# Antibody Fv designs against a DUF503 protein

The binder covers a surface where β-strands run alongside a helix. The strands mix hydrophobic and charged side chains with backbone groups available for hydrogen bonding, while the helix adds a largely polar flank. The target is a DUF503 domain-containing protein from unclassified Candidatus Omnitrophota, possibly one domain of it.

Target sequence: MFVGCLKADIFIPYSRSLKDKRRVIRRIKHKVRNNFNVSVAEKPSDKWQTCELSFVCVNYAKDFVDKTISSIEKFISLDRDVQLVGIKIDVI

Starting Fv: VH: EVQLVESGGGLVQPGGSLRLSCAASGFTVGGQEIHWVRQAPGKGLEWVASITIAFDTISYADSVKGRFTISADTSKNTAYLQMNSLRAEDTAVYYCARLLYSYGNYWGQGTLVTVSS VL: DIQMTQSPSSLSASVGDRVTITCRASQSIYFLLAWYQQKPGKAPKLLIYSADTLESGVPSRFSGSRSGTDFTLTISSLQPEDFATYYCQQSYSTPWTFGQGTKVEIK

Here is the predicted structure of the unmutated complex.
Amino acid sequence: MFVGCLKADIFIPYSRSLKDKRRVIRRIKHKVRNNFNVSVAEKPSDKWQTCELSFVCVNYAKDFVDKTISSIEKFISLDRDVQLVGIKIDVI
Amino acid sequence: EVQLVESGGGLVQPGGSLRLSCAASGFTVGGQEIHWVRQAPGKGLEWVASITIAFDTISYADSVKGRFTISADTSKNTAYLQMNSLRAEDTAVYYCARLLYSYGNYWGQGTLVTVSS
Amino acid sequence: DIQMTQSPSSLSASVGDRVTITCRASQSIYFLLAWYQQKPGKAPKLLIYSADTLESGVPSRFSGSRSGTDFTLTISSLQPEDFATYYCQQSYSTPWTFGQGTKVEIK
């Protein structure tokens, strides 16, 4: 059994308020949960242009965990409203 | 259009000091990770330092810790590398770069620092 | 620090050849590996990020792959503009580290 964890530091260049941040981050969380079998958590913060998201998945196939993690990273990196500026990966 | 322009290179004696500047346009320095990478003549690339203001992160290569200081001034949209106690092995072209974990990486054209007697 | 061991250090090839360059990380870096091309007097240019993803505008003859801590850059059919030095770089942890470079020359 393998557990994959991705911690993503996200910059939101066009956000002007916490409302703007929530709209962008909710959309990303919704899309990720709909396309991947993962748990998603957002670190609480009052900063309106930054966000830390964590993703966790489990599978008996290591390749599936690796692919899920890399697919989520690619998905976020291609989003027009955000920039992925930090990543931490751990597969146990 | 994203641009990074390095300045401040030149000839300096061993033990001397020099401050490099990296003027950015087309993006805001405060939210982005800015890196300094150097290349000695005829040699490979060596990462030197990085700063991310939005996430309060500064990092240095072991070869420059205690001698070099990276900083940024968001009001001027400029990053800096203060280089003290310079040595001959610090001679290199110094690049400033915006490096992301995805597409959109940009490099300046570099500024030459020569440390010699 | 994570050491990136790149091989070969140089190679000679003809236009149209298939070229393979390898890079080994001293520990797991997952997929956090980039490939750069550098021509003399120029800044490095990103070719591939996240081990296997082409940067926008990079020709499809370039590809990247990963097997554990071993990473491969492949040029399927070498072109005259591909004669350059190639570097791998890990972005898993600071200090970021580069491979030593592979110079690709005309045979």
């Amino acid at each position: 059994m393998f557990v994959g964890c991705l911690k993503a530091d996200i910059f939101i260049p066009y956000s002007r308020s916490l409302k703007d941040k929530r709209r962008v981050i909710r959309r990303i969380k919704h899309k990720v949960r709909n396309n991947f079998n993962v748990s998603v958590a957002e670190k609480p913060s009052d900063k309106w242009q930054t966000c830390e998201l964590s993703f966790v998945c489990v599978n008996y196939a290591k390749d599936f965990v690796d692919k899920t993690i890399s697919s989520i990273e690619k998905f976020i990196s291609l989003d027009r409203d955000v920039q992925l500026v930090g990543i931490k990966i751990d597969v146990i | 259009e994203v641009q990074l322009v390095e300045s401040g290179g030149g000839l300096v004696q061993p033990g001397g000091s020099l401050r490099l500047s990296c003027a950015a346009s087309g993006f805001t320095v405060g939210g982005q990770e800015i890196h300094w990478v150097r290349q000695a003549p005829g040699k490979g690339l060596e990462w030197v330092a990085s700063i991310t203001i939005a996430f309060d992160t500064i990092s240095y290569a072991d070869s420059v810790k205690g001698r070099f200081t990276i900083s940024a001034d968001t009001s001027k949209n400029t990053a800096y590398l203060q280089m003290n106690s310079l040595r001959a092995e610090d001679t290199a072209v110094y690049y400033c770069a915006r490096l992301l974990y995805s597409y959109g990486n940009y490099w300046g054209q570099g500024t030459l620092v020569t440390v010699s007697s | 620090d994570i050491q990136m061991t790149q091989s070969p250090s140089s190679l000679s090839a003809s236009v149209g050849d298939r070229v393979t360059i390898t890079c080994r990380a001293s520990q797991s870096i997952y997929f956090l590996l980039a490939w750069y091309q550098q021509k003399p007097g120029k800044a490095p240019k990103l070719l591939i990020y996240s081990a296997d993803t082409l940067e926008s505008g990079v020709p499809s003859r370039f590809s990247g792959s990963r097997s554990g801590t071993d990473f491969t850059l492949t040029i399927s059919s070498l072109q005259p503009e591909d004669f350059a030095t190639y570097y791998c770089q890990q972005s898993y942890s600071t200090p970021w580290t580069f491979g030593q470079g592979t110079k690709v020359e005309i045979k």

All structures and effects on binding are computed from predictions of the interface, not measured. Binder residues are labelled heavy or light and numbered sequentially along each chain, without an antibody numbering scheme. Each mutant is compared with the parent, the best design so far.

## 1. CDR-H1 and CDR-L1

The first mutant is heavy p.Gly31Arg / light p.Tyr30Asp. The glycine grazes target Phe11 and Val85; the tyrosine lies along target Ile89, Asp90 and Val91 and hydrogen-bonds to the Val91 backbone. Predicted binding is much weaker, with no reliable placement of the Fv. Aspartate may be repelled by target Asp90, and arginine may crowd the glycine's site.

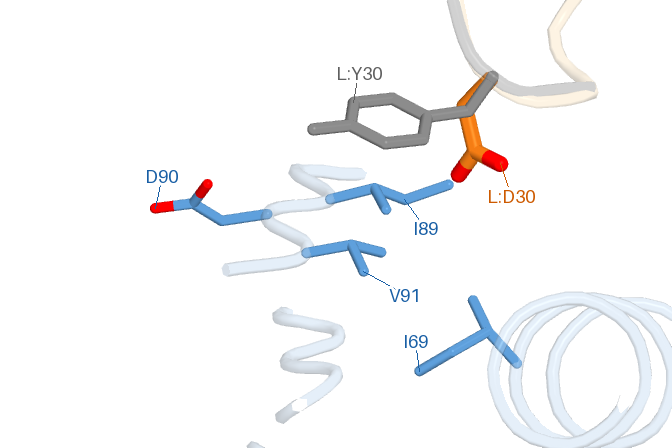
Light p.Tyr30Asp, superposed on the parent's pose near target Ile89, Asp90 and Val91, with the old side chain gray, the new one orange and target residues blue. Each close-up shows one of several predicted models, with close polar atoms joined by dashes; the text counts only contacts that most of the models share.

## 2. Two tyrosines of CDR-H3

Heavy p.Tyr101Ser / p.Tyr103Ala replaces one ring resting on target Val85, Gly86 and Ile87 and another brushing target Ser77. The modelled interface deteriorates. Neither small residue holds a contact, so losing both rings probably leaves too little of this loop against the target.

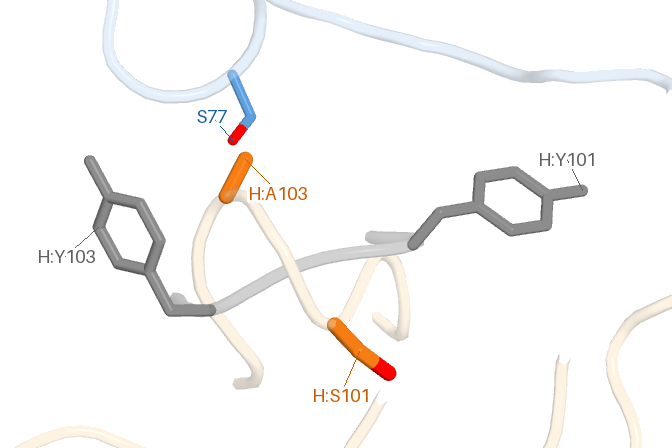
Heavy p.Tyr101Ser / p.Tyr103Ala near target Ser77, with the parent superposed on the mutant's pose.

## 3. CDR-H2 and CDR-H3

In heavy p.Phe55Ile / p.Tyr103Gln, the outgoing phenylalanine covers target Asp9, Thr50 and Val85, while the tyrosine just reaches target Ser77. This mutant is predicted to bind more weakly. Heavy Gln103 hydrogen-bonds to the backbone of target Ser77 and Val82, but heavy Ile55 retains only target Asp9, and heavy Tyr101 leaves target Val85. Lost coverage of the strands may outweigh the polar gains.

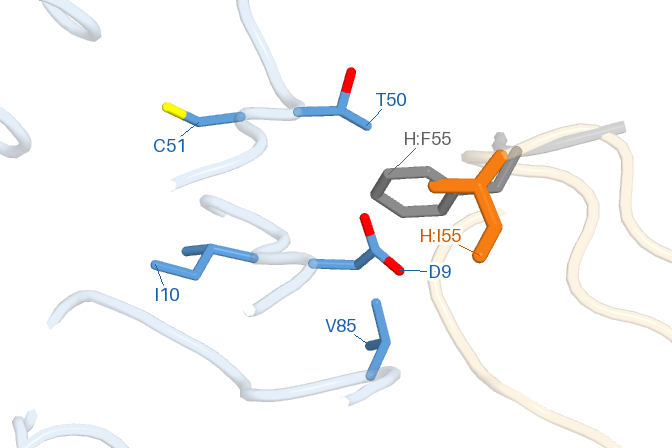
Heavy p.Phe55Ile with target Asp9, Thr50 and Val85.

## 4. CDR-H1 and CDR-H3

Heavy p.Gly31Arg / p.Tyr101Phe enlarges the glycine near target Phe11 and Val85 and removes the hydroxyl from the ring over target Val85 to Ile87. The modelled interface deteriorates sharply, and the pose becomes uncertain. Arginine, shared with mutant 1, is the likelier cause, though it is never tested alone.

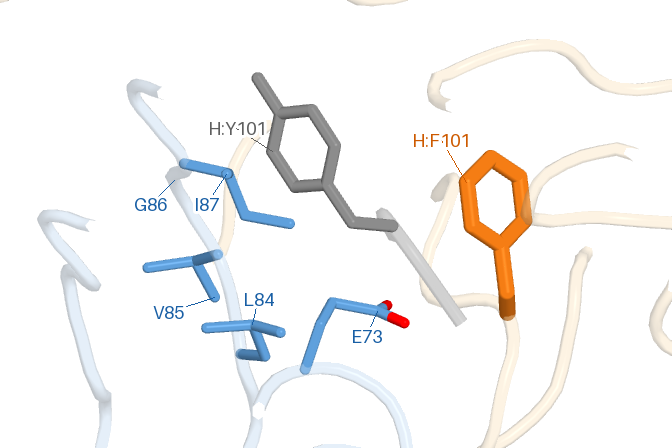
Heavy p.Tyr101Phe, superposed on the parent's pose beside target Val85, Gly86 and Ile87.

## 5. CDR-H3 and CDR-L1

Next comes heavy p.Tyr103Phe / light p.Tyr30Asn. The heavy tyrosine skims target Ser77, and the light one spans target Ile89 to Val91. Binding is predicted to weaken, and no dependable pose emerges. Asparagine is neutral, so charge repulsion cannot explain both replacements of light Tyr30; losing the ring and its backbone hydrogen bond could.

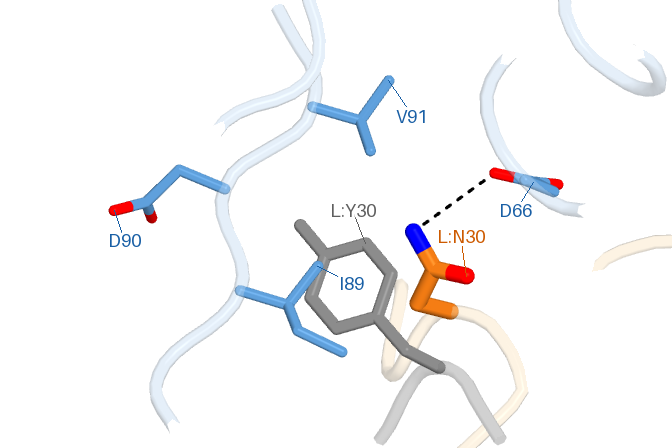
Light p.Tyr30Asn with target Ile89, Asp90 and Val91.

## 6. CDR-H3 and CDR-L3

Heavy p.Ser102Arg / light p.Tyr92Asn alters two marginal contacts, with target Ser77 and Ile89 respectively. The mutant is predicted to bind more tightly and becomes the parent.

Heavy Arg102 lies along target Glu73, Lys74 and Ser77 and forms a salt bridge with Glu73, while light Asn92 only grazes target Lys88 and Ile89. Heavy Tyr103 gains target Gln83 as heavy Tyr101 withdraws from the strand. A long cationic side chain suits the helix's glutamate and plausibly helps, though the edits arrive together.

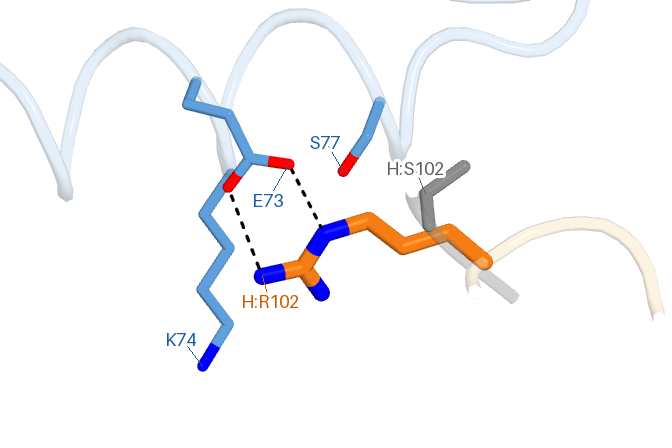
Heavy p.Ser102Arg with target Glu73, Lys74 and Ser77.

## 7. CDR-H1 and CDR-L3

Heavy p.Gly31Leu / light p.Asn92Leu puts leucines at sites that lightly touch target Phe11 and Val85, and target Lys88 and Ile89, respectively. Much weaker binding is predicted. Heavy Leu31 meets target Phe11 and light Leu92 meets target Ile89, while light Tyr30 loses target Asp90. These contacts hardly explain so large a drop; the heavy loop may need glycine's backbone freedom.

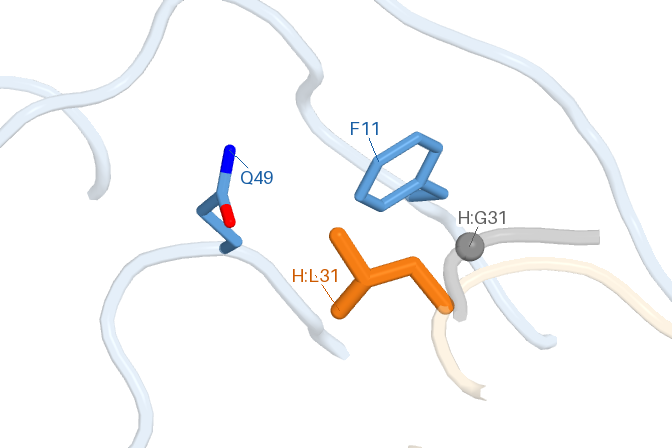
Heavy p.Gly31Leu with target Phe11 and Gln49.

## 8. CDR-H3 and CDR-L3

Heavy p.Arg102Ser / light p.Asn92Lys exchanges the arginine paired with target Glu73 and the asparagine near target Lys88 and Ile89. The modelled interface deteriorates. Heavy Ser102 makes no lasting contact, light Lys92 merely brushes target Ile89, and heavy Tyr103 loses target Gln83. New contacts elsewhere include a salt bridge from light Arg66 to target Asp66. The result fits a useful role for heavy Arg102, although a lysine near target Lys88 could also hurt.

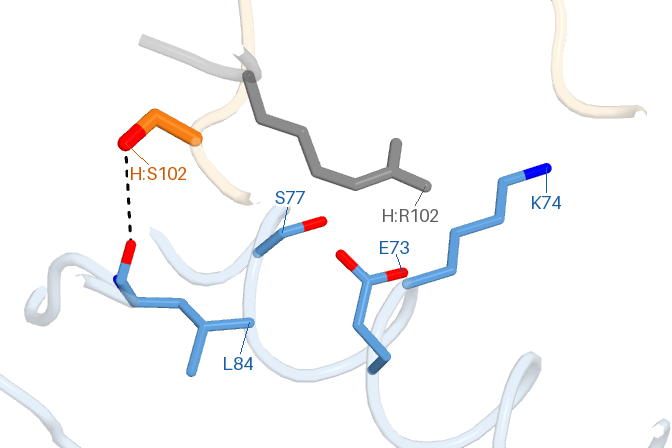
Heavy p.Arg102Ser with target Glu73, Lys74 and Ser77.

## 9. CDR-H2 and CDR-L1

With heavy p.Ala54Tyr / light p.Leu32Met, the edits fall on an alanine against target Phe11 and a leucine against target Ile87 and Ile89. Predicted binding falls steeply, leaving no trustworthy pose. Tyrosine may be too large here, or flexible methionine may fit the two isoleucines less well.

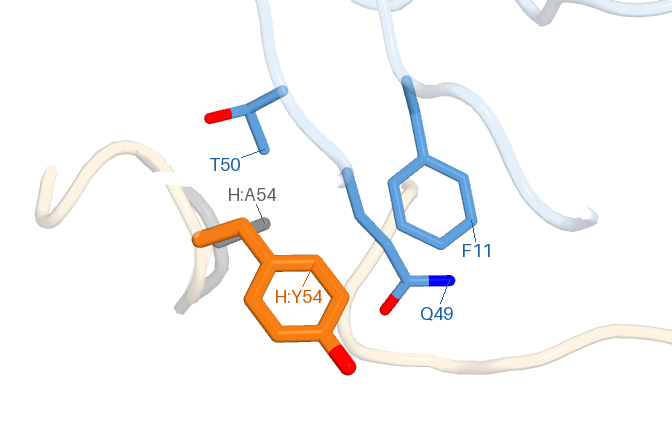
Heavy p.Ala54Tyr with target Phe11, Gln49 and Thr50.

## 10. CDR-H1 and CDR-L1

Heavy p.Gly31Ile / light p.Leu32Phe adds bulk at the glycine bordering target Phe11 and Val85 and at the leucine touching target Ile87 and Ile89. The mutant is predicted to bind far more weakly, and its position on the target is unresolved. Isoleucine may restrict the heavy loop, and phenylalanine may overfill the leucine's space.

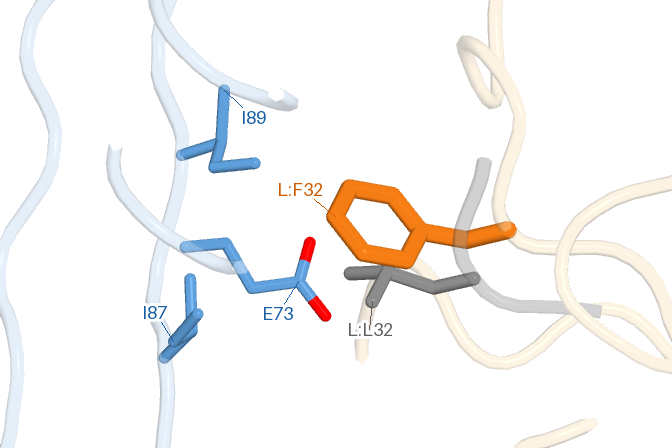
Light p.Leu32Phe with target Glu73, Ile87 and Ile89.

## 11. CDR-H1, CDR-H3 and CDR-L2

Heavy p.Gly30Tyr / heavy p.Tyr101Ser / light p.Thr53Ser changes three residues with no stable target contact in this parent. The modelled interface improves, and all three edits are carried forward.

Heavy Tyr30 settles against target Phe11, light Asn92 gains a hydrogen bond to the backbone of target Ile89, and neither serine engages the target. The aromatic pairing is a plausible contributor. Heavy p.Tyr101Ser also appears in mutant 2, but here that ring has already left the strand, so removing it probably costs little.

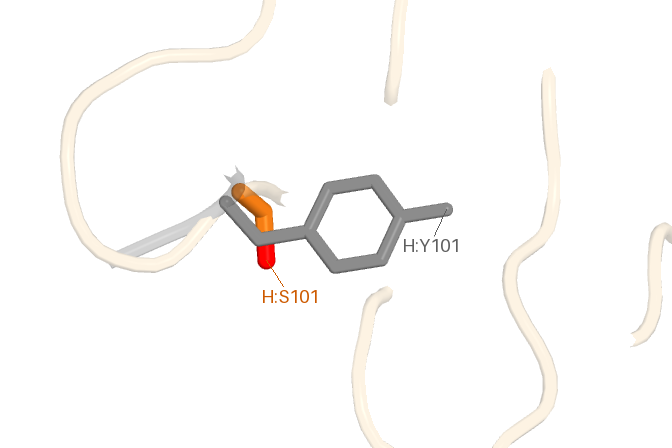
Heavy p.Tyr101Ser, with no target residue close enough to draw.

## 12. CDR-H2 and CDR-L1

In heavy p.Ala54Leu / light p.Phe31His, the original alanine hydrogen-bonds through its backbone to target Lys47, and the phenylalanine bridges target Ile69, Ser70, Glu73 and Ile89. The modelled interface deteriorates badly. Heavy Leu54 keeps the bond and reaches target Phe11 and Thr50, but heavy Tyr30 loses Phe11. Light His31 hydrogen-bonds to target Glu73 yet gives up both isoleucines. Crowding around Phe11 and reduced hydrophobic cover may each contribute.

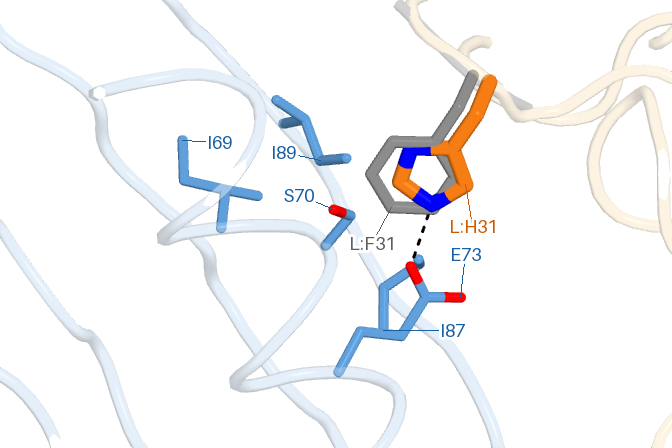
Light p.Phe31His with target Ile69, Ser70, Glu73 and Ile89.

## 13. Neighbours in CDR-H2

Heavy p.Ala54Trp / p.Phe55Ile edits the alanine bonded to target Lys47 and the ring now covering target Asp9, Ile10, Thr50 and Val85. A large loss of binding is predicted. Heavy Trp54 keeps the backbone bond and contacts target Asp9, Thr50 and Cys51, but heavy Ile55 scarcely reaches Asp9, and heavy Asp56 loses its salt bridge to target Lys47. Moving the ring one position along apparently cannot reproduce the original fit.

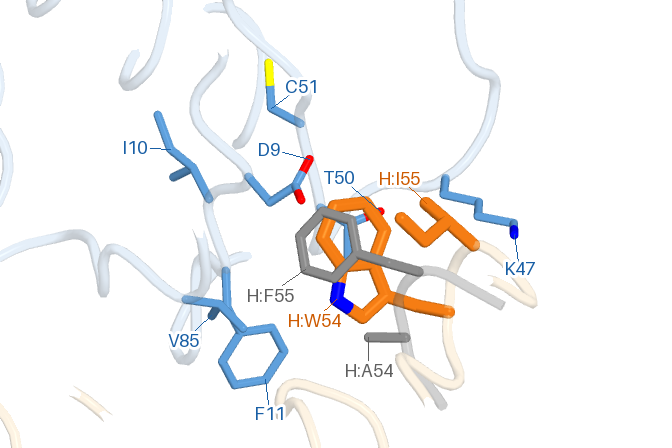
Heavy p.Ala54Trp / p.Phe55Ile with target Asp9, Ile10, Lys47, Thr50 and Cys51.

## 14. CDR-H3 and CDR-L1

The edits are heavy p.Tyr103Leu / light p.Phe31Tyr. The tyrosine now contacts target Gln83 and Leu84 and hydrogen-bonds to the backbone of Ser77 and Leu84; the phenylalanine spans target Ile69, Ser70, Glu73 and Ile89. Predicted binding is essentially unchanged, so the parent stays. Heavy Leu103 retains only target Gln83, while light Tyr31 keeps all its partners and adds a hydrogen bond to target Glu73. A gain may offset a loss, or both may matter little.

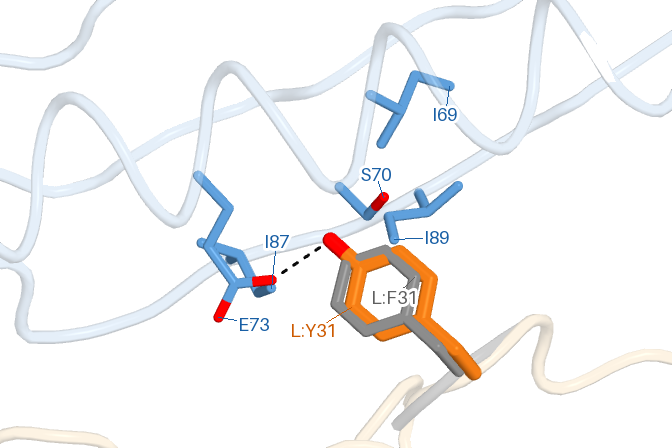
Light p.Phe31Tyr with target Ile69, Ser70, Glu73 and Ile89.

## 15. CDR-H1 and CDR-L1

Heavy p.Glu33Ser / light p.Ile29Val shortens a glutamate that grazes target Val85 and an isoleucine with no persistent target contact. Tighter binding is predicted, and both edits are kept. Heavy Ser33 still only brushes Val85 and light Val29 stays out of contact, so the contacts do not explain the gain. Removing a charge beside a hydrophobic residue is one possibility.

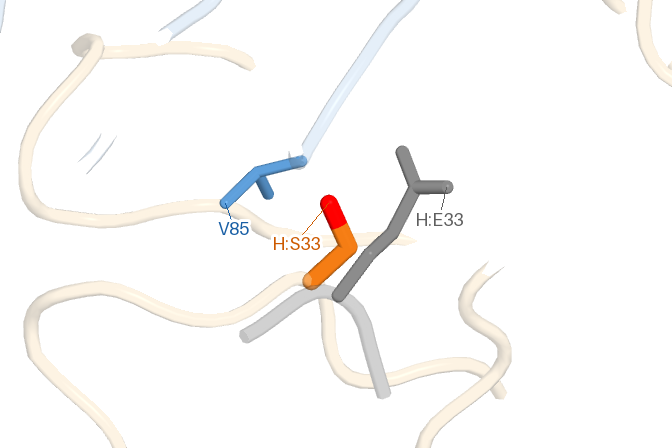
Heavy p.Glu33Ser with target Val85.

## The resulting design

Mutant 15 is the best overall, with a confidently modelled interface and far tighter predicted binding than the start. It carries heavy p.Gly30Tyr / p.Glu33Ser / p.Tyr101Ser / p.Ser102Arg and light p.Ile29Val / p.Thr53Ser / p.Tyr92Asn.

Final Fv: VH: EVQLVESGGGLVQPGGSLRLSCAASGFTVYGQSIHWVRQAPGKGLEWVASITIAFDTISYADSVKGRFTISADTSKNTAYLQMNSLRAEDTAVYYCARLLSRYGNYWGQGTLVTVSS VL: DIQMTQSPSSLSASVGDRVTITCRASQSVYFLLAWYQQKPGKAPKLLIYSADSLESGVPSRFSGSRSGTDFTLTISSLQPEDFATYYCQQSNSTPWTFGQGTKVEIK

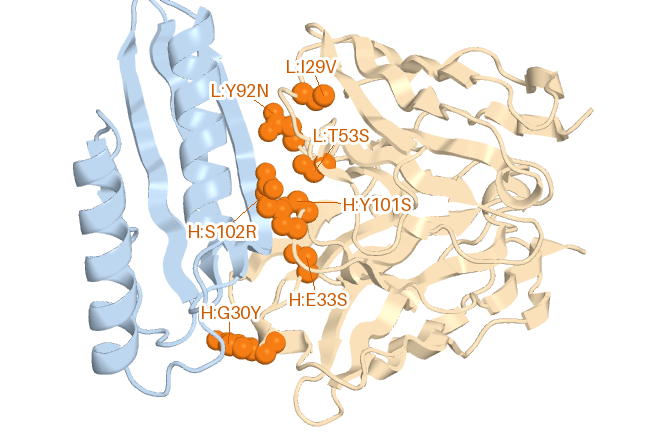
The final complex, with the target pale blue, the binder pale orange and side chains that differ from the start as orange spheres.

## What the predictions favor

Every mutant combines edits, so these preferences are inferences. On the light chain, the predictions favor hydrophobic cover around target Ile89: Tyr30 along the strand, Phe31 or perhaps tyrosine reaching across to the helix, and Leu32 against target Ile87 and Ile89. Light Asn92 adds hydrogen bonds to target Lys88 and Ile89.

On the heavy chain, they favor Arg102 opposite target Glu73, and aromatic rings at Tyr30, against target Phe11, and Phe55, over target Asp9, Ile10 and Thr50. Heavy Asp56 pairs with target Lys47, and heavy Gln32 with target Gln83. Heavy Tyr103 bonds to the target backbone but may be replaceable, while serine suffices at heavy 33 and 101 in this design.

Avoid enlarging heavy Gly31 or Ala54, as every such mutant is predicted to bind much more weakly. The predictions also disfavor small polar residues at light 30, histidine at light 31, methionine or phenylalanine at light 32, and isoleucine at heavy 55.